User: A leucine on a target loop, flanked by two cysteines, stands out at this site. It belongs to an archaeal SET domain protein-lysine N-methyltransferase, paired here with an 88-residue minibinder.

Target: MSMNVIVKKSGIERKGVFAKKDFKEGEVVIIWKPKKIVSKKERKKLPKDEQNHTAPTGDGRYIVMGVPERYVNHSCNPNTYAKNNSSIALNNIRKGEEITCDYSISGIDDWTMKCLCGSKNCRKKVYGNFFKLPKRLQKKYVPYLKDWFKEKFKNKLKEQK

Starting binder: MKEEIRELAREAFKIVFPHVPEEKREEAEKIFKEASKEIYGLYGGISKVLSYAGDMGEESEEKFFKKLDKLKEALYKLMEEEEKEEKQ

The predicted pose of the binder on its target:
């Protein structure tokens, strides 16, 4: 577990990840250490709770997230984004703040979830599909998309301009 | 339904607040007061207050999360009712 973050109780989803120090914008907050990489078929055989803690790698496989990254909760006003098997600060983060990300970034799945994150502009309904985000937010998030996502969907990303 | 939601939020706050360190209690009160301005802010506000709290012990923690679960369910139900009204 990273010495710079801690897992503790969170109101968002029972557990959350919290900063143990200040982070500057662009700083790596969590280096992910996935438990394993599974095929799409293997993923479907995991317990549902474990399936919910997976992330696509872009080649038809999924990582199974380890601790602490699996406890990073969603926020509609996140302070990190996921790239290069890391959580990276979107802005300055103060010691004691909860580490969050927007689950819609780089997402291609058809799941939805209700959200009560408390952000001023909380979307209340969050889609696992990046392209269902409002166009303004999609444009804002382009710099933070994973490299495999940008490559796979480069034509669709061009259409939104 | 809204009055019940606000009561659930107040009850959850009452459980967690004694476990907030004294030096952070004024800030926690401000957070809850600001969150209470909008009904959909109540859950996030309570969650942020929890982030300031120390160990609550097993009994208080169980009571707190039971209230928080009820608050979440009530807010989800309100969201659904408001979606139906918007489509009518």
């Amino acid at each position: 577990m990273s010495m710079n973050v801690i897992v503790k109780k969170s109101g968002i989803e029972r557990k959350g990840v919290f900063a143990k120090k200040d982070f500057k914008e662009g700083e790596v907050v969590i280096i992910w250490k996935p438990k394993k990489i599974v095929s799409k078929k293997e993923r479907k055989k995991l317990p549902k709770d474990e399936q919910n803690h997976t992330a696509p790698t872009g080649d038809g496989r999924y990582i199974v997230m380890g601790v602490p990254e699996r406890y990073v909760n969603h926020s509609c006003n996140p302070n990190t984004y996921a790239k290069n098997n890391s959580s990276i600060a979107l802005n300055n983060i103060r010691k004691g703040e909860e580490i969050t990300c927007d689950y819609s970034i780089s997402g291609i799945d058809d799941w939805t979830m209700k959200c009560l994150c408390g952000s001023k502009n909380c979307r209340k309904k969050v889609y696992g599909n990046f392209f269902k985000l409002p166009k303004r937010l999609q444009k804002k998030y382009v710099p933070y998309l994973k490299d495999w996502f940008k490559e796979k969907f480069k034509n669709k990303l061009k259409e939104q301009k | 339904m809204k009055e019940e939601i606000r009561e659930l939020a107040r009850e959850a706050f009452k459980i967690v607040f004694p476990h907030v360190p004294e030096e952070k209690r004024e800030e926690a009160e401000k957070i809850f007061k600001e969150a209470s301005k909008e009904i959909y802010g109540l859950y996030g506000g309570i969650s942020k207050v929890l982030s300031y709290a120390g160990d609550m012990g097993e009994e208080s923690e169980e009571k707190f999360f039971k209230k928080l679960d009820k608050l979440k369910e009530a807010l989800y139900k309100l969201m659904e009712e408001e979606e139906k009204e918007e489509k009518q």

How do they meet?

Advisor: Binder helices 3 and 4 face that leucine, the target's Leu116, and a second target loop around Gly11. All structures and outcomes here are computed, with no binding measurements behind them.

User: Binder Tyr40, on helix 3, rests against target Lys124. Does Tyr40Phe compromise recognition?

Advisor: No, predicted recognition is about the same. Phenylalanine keeps that contact, suggesting the hydroxyl adds little. The starting binder remains the working design.

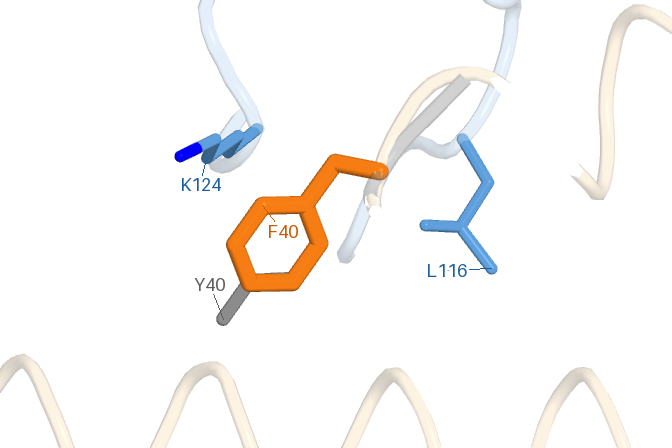
Tyr40Phe near target Leu116 and Lys124, with the old side chain gray, the new one orange and target residues blue. Throughout, dashed lines are the polar contacts of just the one model drawn; a bond that most other predictions lack is treated as absent in the text.

User: On helix 4, Leu68 touches target Gly11 and Lys72 touches target Leu116. Would Leu68His/Lys72Arg strengthen the grip?

Advisor: Yes, it strengthens predicted binding, and this becomes the working design. His68 adds a hydrogen bond to Gly11's backbone, Arg72 keeps the Leu116 contact, and binder Gly44 gains a backbone-to-backbone hydrogen bond with Leu116. The new bonds plausibly help, though neither swap can be credited alone.

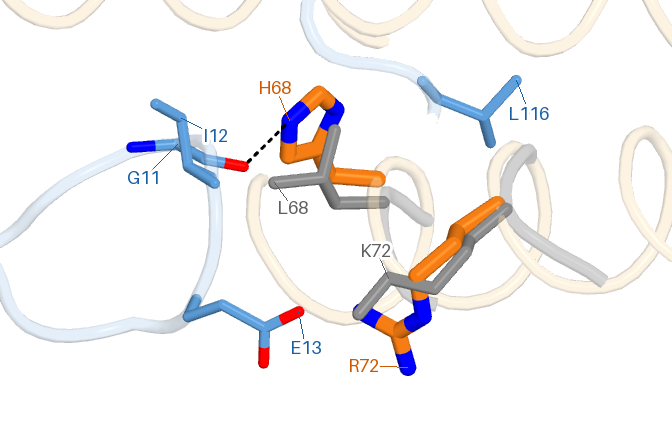
Leu68His/Lys72Arg near target Gly11, Ile12, Glu13 and Leu116.

User: Leu50, on helix 3, contacts target Ser10. Does Leu50Phe improve binding?

Advisor: Yes, binding is predicted to improve, and Phe50 joins the working design. The ring reaches target Lys9 as well as Ser10, probably offering a broad surface for the lysine's hydrocarbon stem.

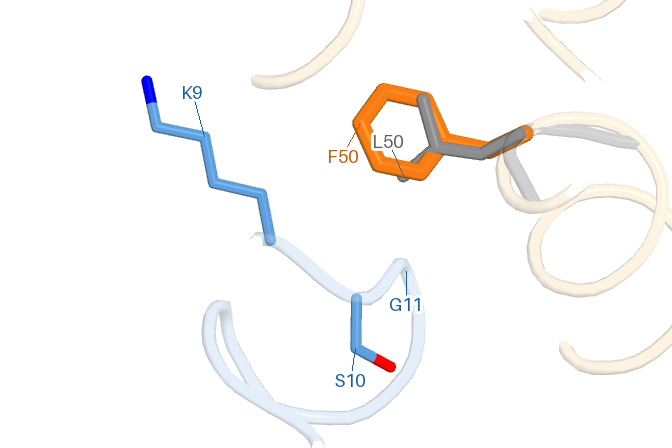
Leu50Phe near target Lys9, Ser10 and Gly11.

User: Leu75, on helix 4, lies against target Leu116. True or false: Leu75Val makes a weaker binder.

Advisor: True, it is predicted to be far weaker, so Leu75 stays. Valine still touches Leu116, but binder Gly44 loses its backbone bond and binder Met79 loses contact with target Lys114. The shorter side chain may seat this loop poorly.

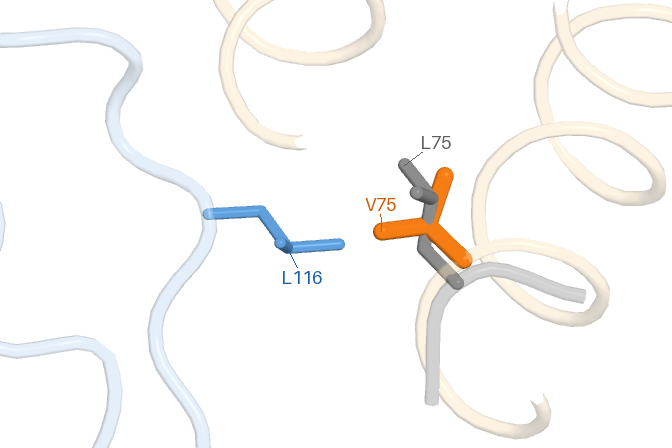
Leu75Val beside target Leu116.

User: Gly44, on helix 3, bonds to target Leu116's backbone. On helix 4, Glu80 forms a salt bridge with target Lys114, and Glu83 grazes target Lys125. Is Gly44Lys/Glu80Leu/Glu83Arg beneficial, detrimental or neutral?

Advisor: Strongly detrimental in the prediction, with no reliable binding arrangement, so it is dropped. Lysine could crowd the close backbone approach, and replacing both acids could disfavor a lysine-rich patch. These causes cannot be separated.

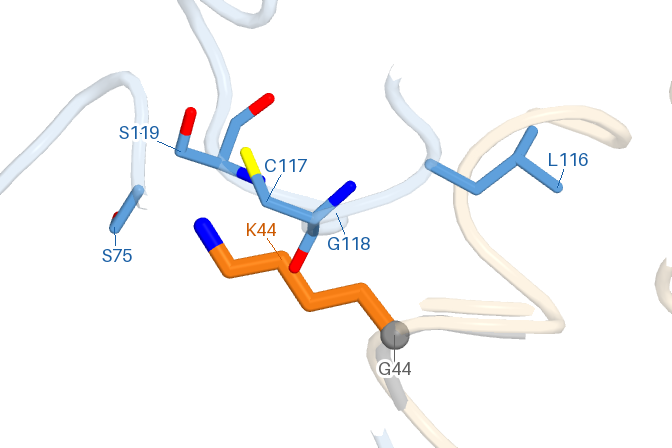
Gly44Lys, with the variant overlaid on the earlier design's pose, near target Ser75, Leu116, Cys117, Gly118 and Ser119.

User: Tyr76, on helix 4, spans target Lys114 and Leu116. Would Tyr76Lys bind less well than the working design?

Advisor: Yes, it is expected to bind much less well, so Tyr76 stays. Lysine touches only Lys114. Binder Tyr43 and Ser47 lose their hydrogen bonds to the target's Gly11 loop, while binder Phe65 gains contacts there. Losing the ring's cover over Leu116 seems to shift the whole interface.

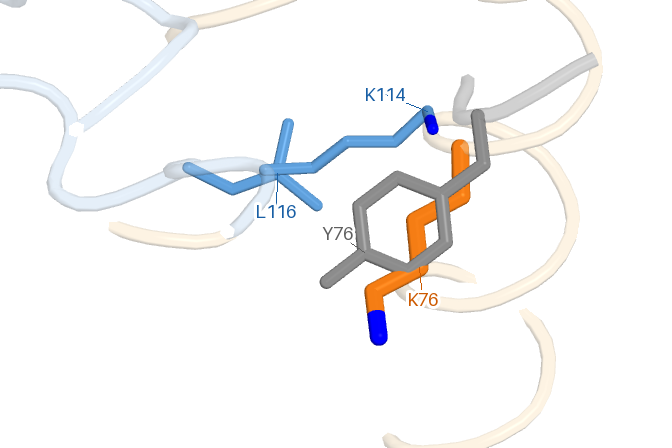
Tyr76Lys near target Lys114 and Leu116.

User: Tyr43, on helix 3, touches target Leu116 and hydrogen-bonds to the backbone of target Gly11 and Ile12. On helix 4, Glu61 and Asp69 form salt bridges with target Lys9 and Arg14, respectively. Does Tyr43Trp/Glu61Tyr/Asp69Glu compromise recognition?

Advisor: Yes, predicted recognition suffers badly, and the working design stands. Trp43 touches Arg14 and Leu116 without the hydrogen bonds, Tyr61 merely rests on Lys9, and Glu69 has no lasting partner. Binder Ser47 also leaves Gly11. The lost salt bridges and the bulkier ring are both plausible causes.

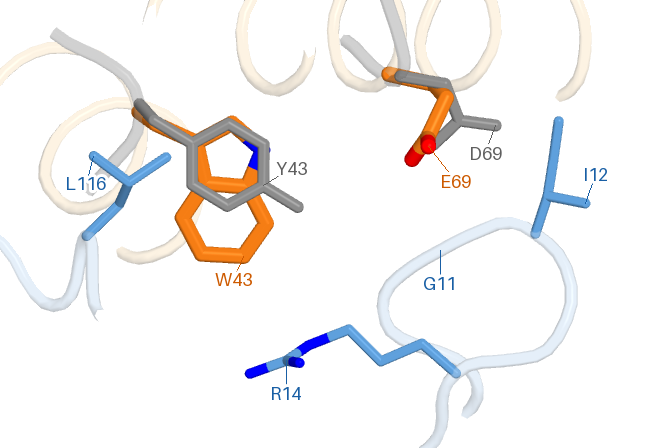
Tyr43Trp/Asp69Glu near target Gly11, Ile12, Arg14 and Leu116.

User: Glu27, on helix 2, has no regular target contact, whereas Tyr43 and Tyr76 both touch target Leu116. Would Glu27Met/Tyr43Phe/Tyr76Thr strengthen the grip?

Advisor: No, it weakens the predicted grip and is set aside. Met27 finds no partner, Phe43 keeps Leu116 but loses the hydrogen bonds, and Thr76 touches only target Lys114. That last change echoes Tyr76Lys, making it a suspect, though it is not isolated here.

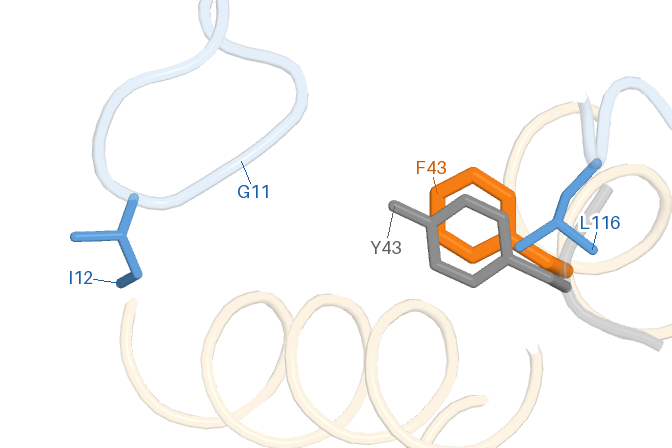
Tyr43Phe near target Gly11, Ile12 and Leu116.

User: Met79, on helix 4, nestles against target Lys114, Leu116 and Lys124. Does Met79Ser improve binding?

Advisor: No, predicted binding is far worse, and no dependable pose emerges. Serine is probably too short and polar to fill the space between the leucine and the lysine stems. Met79 stays.

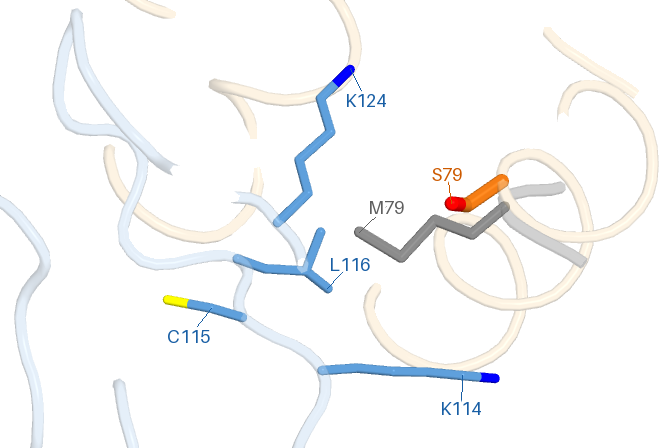
Met79Ser near target Lys114, Cys115, Leu116 and Lys124.

User: Take that same methionine, between the same target lysines and leucine. True or false: Met79Asp makes a weaker binder.

Advisor: True, the prediction is far weaker, again without a trustworthy pose. An acid might seem suited to lysines, but this position apparently needs nonpolar reach more than opposite charge. Met79 stays again.

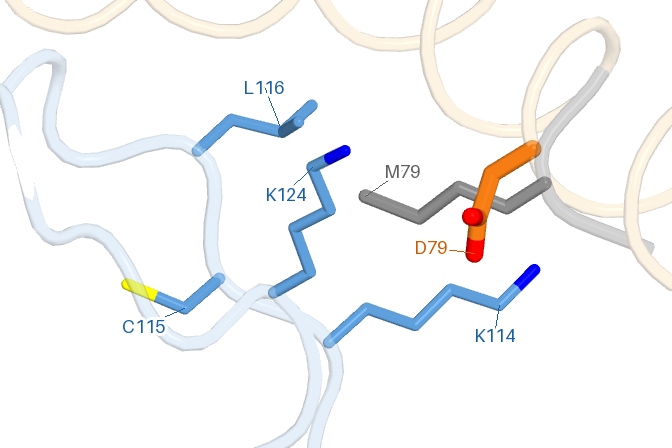
Met79Asp near target Lys114, Cys115, Leu116 and Lys124.

User: Phe50 covers target Lys9 and Ser10, Leu75 meets target Leu116, and Glu83 brushes target Lys125. Which label fits Phe50Leu/Leu75Ala/Glu83Asp: beneficial, detrimental or neutral?

Advisor: Detrimental, by a large predicted margin, so none is kept. Leu50 loses Lys9 and Asp83 has no steady partner. Ala75 still touches Leu116, as binder Tyr40 now does too. The earlier single swaps suggest that shrinking positions 50 and 75 both contribute.

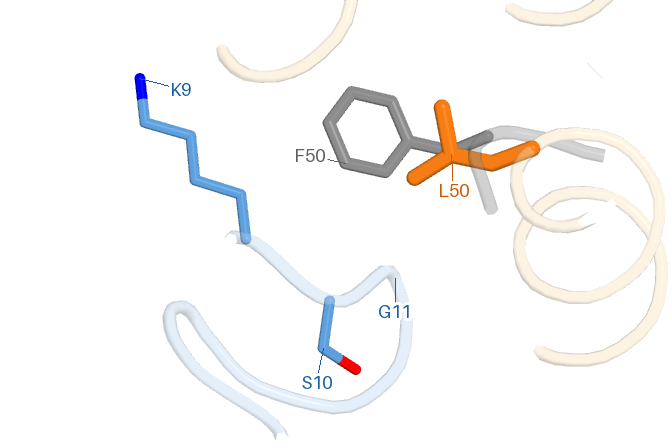
Phe50Leu near target Lys9, Ser10 and Gly11.

User: Ser47, on helix 3, sits against target Gly11 and hydrogen-bonds to its backbone. Would Ser47Gln bind less well than the working design?

Advisor: Yes, far less well in the model, so it is discarded. Glutamine touches Gly11 and target Ile12 without the hydrogen bond. It may simply be too long for a spot so close to the loop.

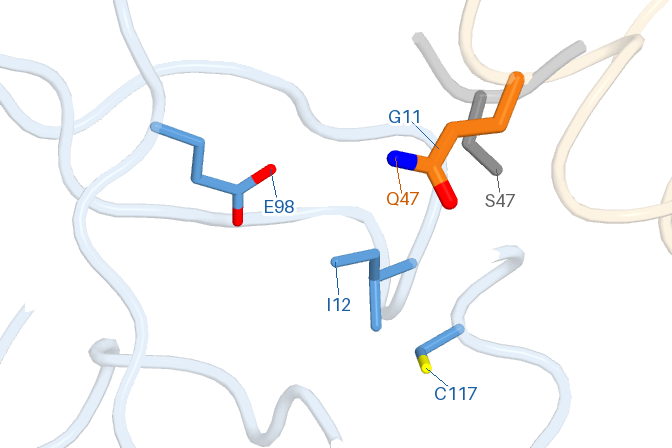
Ser47Gln near target Gly11, Ile12, Glu98 and Cys117.

User: Tyr40 leans on target Lys124, and Tyr43 links the target's Gly11 loop with Leu116. Does Tyr40Arg/Tyr43Asn compromise recognition?

Advisor: Yes, predicted recognition is severely compromised, with no convincing placement of the binder. Both tyrosines stay. Arginine may repel Lys124 and asparagine offers little nonpolar surface, but either swap could be responsible.

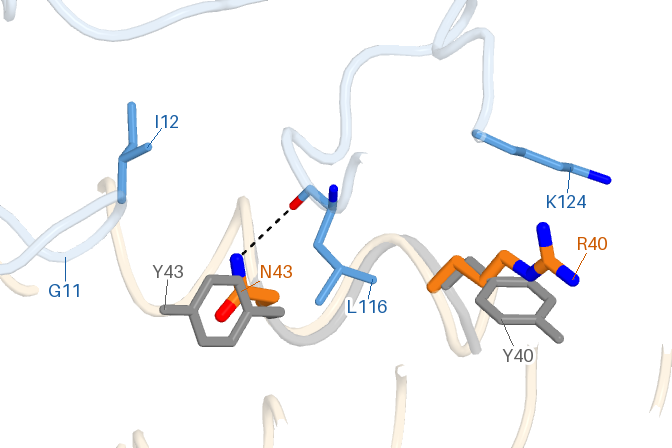
Tyr40Arg/Tyr43Asn near target Gly11, Ile12, Leu116 and Lys124.

User: Gly41, on helix 3, skims target Gly118, Ser47 bonds to target Gly11, and Glu80 packs and pairs with target Lys114. Would Gly41Ser/Ser47Ala/Glu80Asp strengthen the grip?

Advisor: Yes, predicted binding strengthens, making this the working design. Ser41 still only skims Gly118, and Asp80 keeps the salt bridge without the packing. Ala47 gives up the hydrogen bond and fits against Gly11 and target Ile12. No single swap earns the credit, but that bond appears dispensable, which points to size as glutamine's problem.

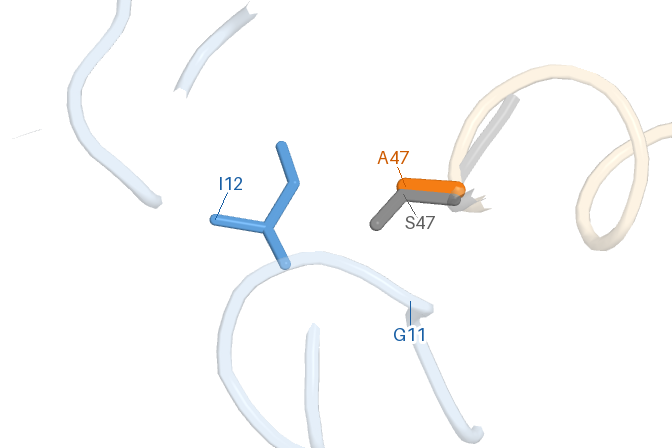
Ser47Ala near target Gly11 and Ile12.

User: Now Ser41 is just within reach of target Gly118, Gly44 bonds to target Leu116, and Ala47 touches target Gly11 and Ile12. Does Ser41Ala/Gly44Asn/Ala47Met improve binding?

Advisor: No, it makes predicted binding much worse and is not adopted. Ala41 changes little, but Asn44 bonds to target Cys117's backbone instead, and Met47 moves to target Ser10. Binder Tyr43 loses its hydrogen bonds and binder Phe50 loses Ser10. Extra bulk at 44, 47 or both likely displaces the helix.

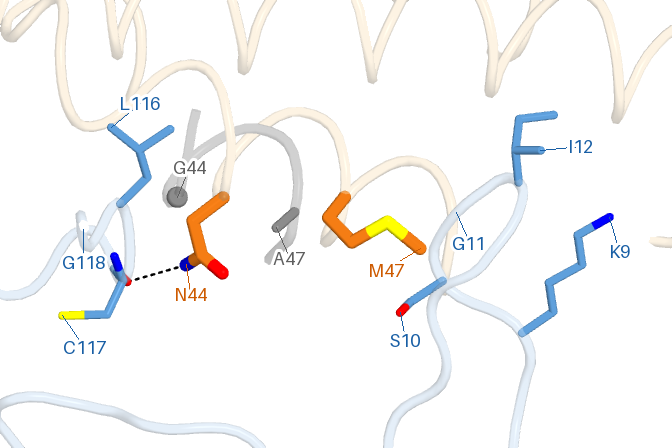
Gly44Asn/Ala47Met near target Lys9, Ser10, Gly11, Ile12 and Leu116 through Gly118.

User: Tyr43 bonds to the backbone of target Gly11 and Ile12, and rests on Ile12 and Leu116. True or false: Tyr43Phe alone makes a weaker binder.

Advisor: False; predicted binding barely shifts, and the working design keeps tyrosine. Phenylalanine loses the hydrogen bonds but retains the packing, so the ring seems to matter most. That also points toward Tyr76Thr in the earlier triple swap, although the background differs.

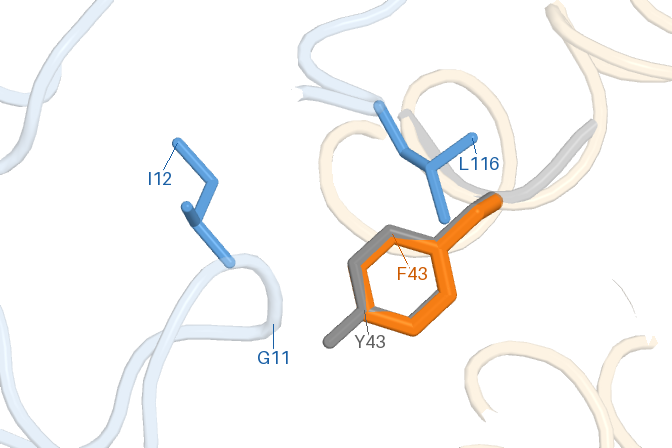
Tyr43Phe near target Gly11, Ile12 and Leu116.

User: Which design is best overall, and what does this target want?

Advisor: The best carries Gly41Ser/Ser47Ala/Leu50Phe/Leu68His/Lys72Arg/Glu80Asp. It is predicted to bind far better than the start, with a confidently modelled interface.

Final binder: MKEEIRELAREAFKIVFPHVPEEKREEAEKIFKEASKEIYSLYGGIAKVFSYAGDMGEESEEKFFKKHDKLREALYKLMDEEEKEEKQ

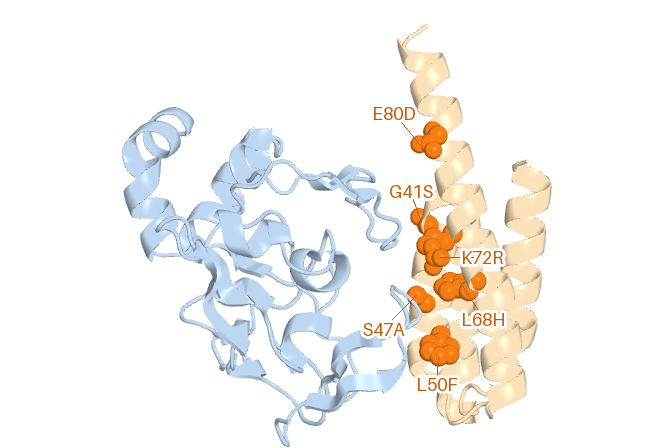
The final complex, with the target pale blue, the binder pale orange and side chains that differ from the start as orange spheres.

The predictions favor surrounding target Leu116 with substantial, largely nonpolar side chains: binder Leu75, Tyr76, Met79 and a tyrosine or phenylalanine at 43. They also favor aromatic rings at binder position 50, against target Lys9 and Ser10, and probably at 40, against target Lys124.

Where helix 3 approaches the target's loops, small residues such as binder Gly44 and Ala47 fare best. Binder His68, which bonds to target Gly11, and Arg72 are favored as a pair. Binder Glu61, Asp69 and Asp80 meet target Lys9, Arg14 and Lys114, respectively, though their individual worth is untested.

The predictions argue against shortening binder position 75, losing the ring at 76, placing small polar residues at 79, or adding bulk at 47 and probably 44.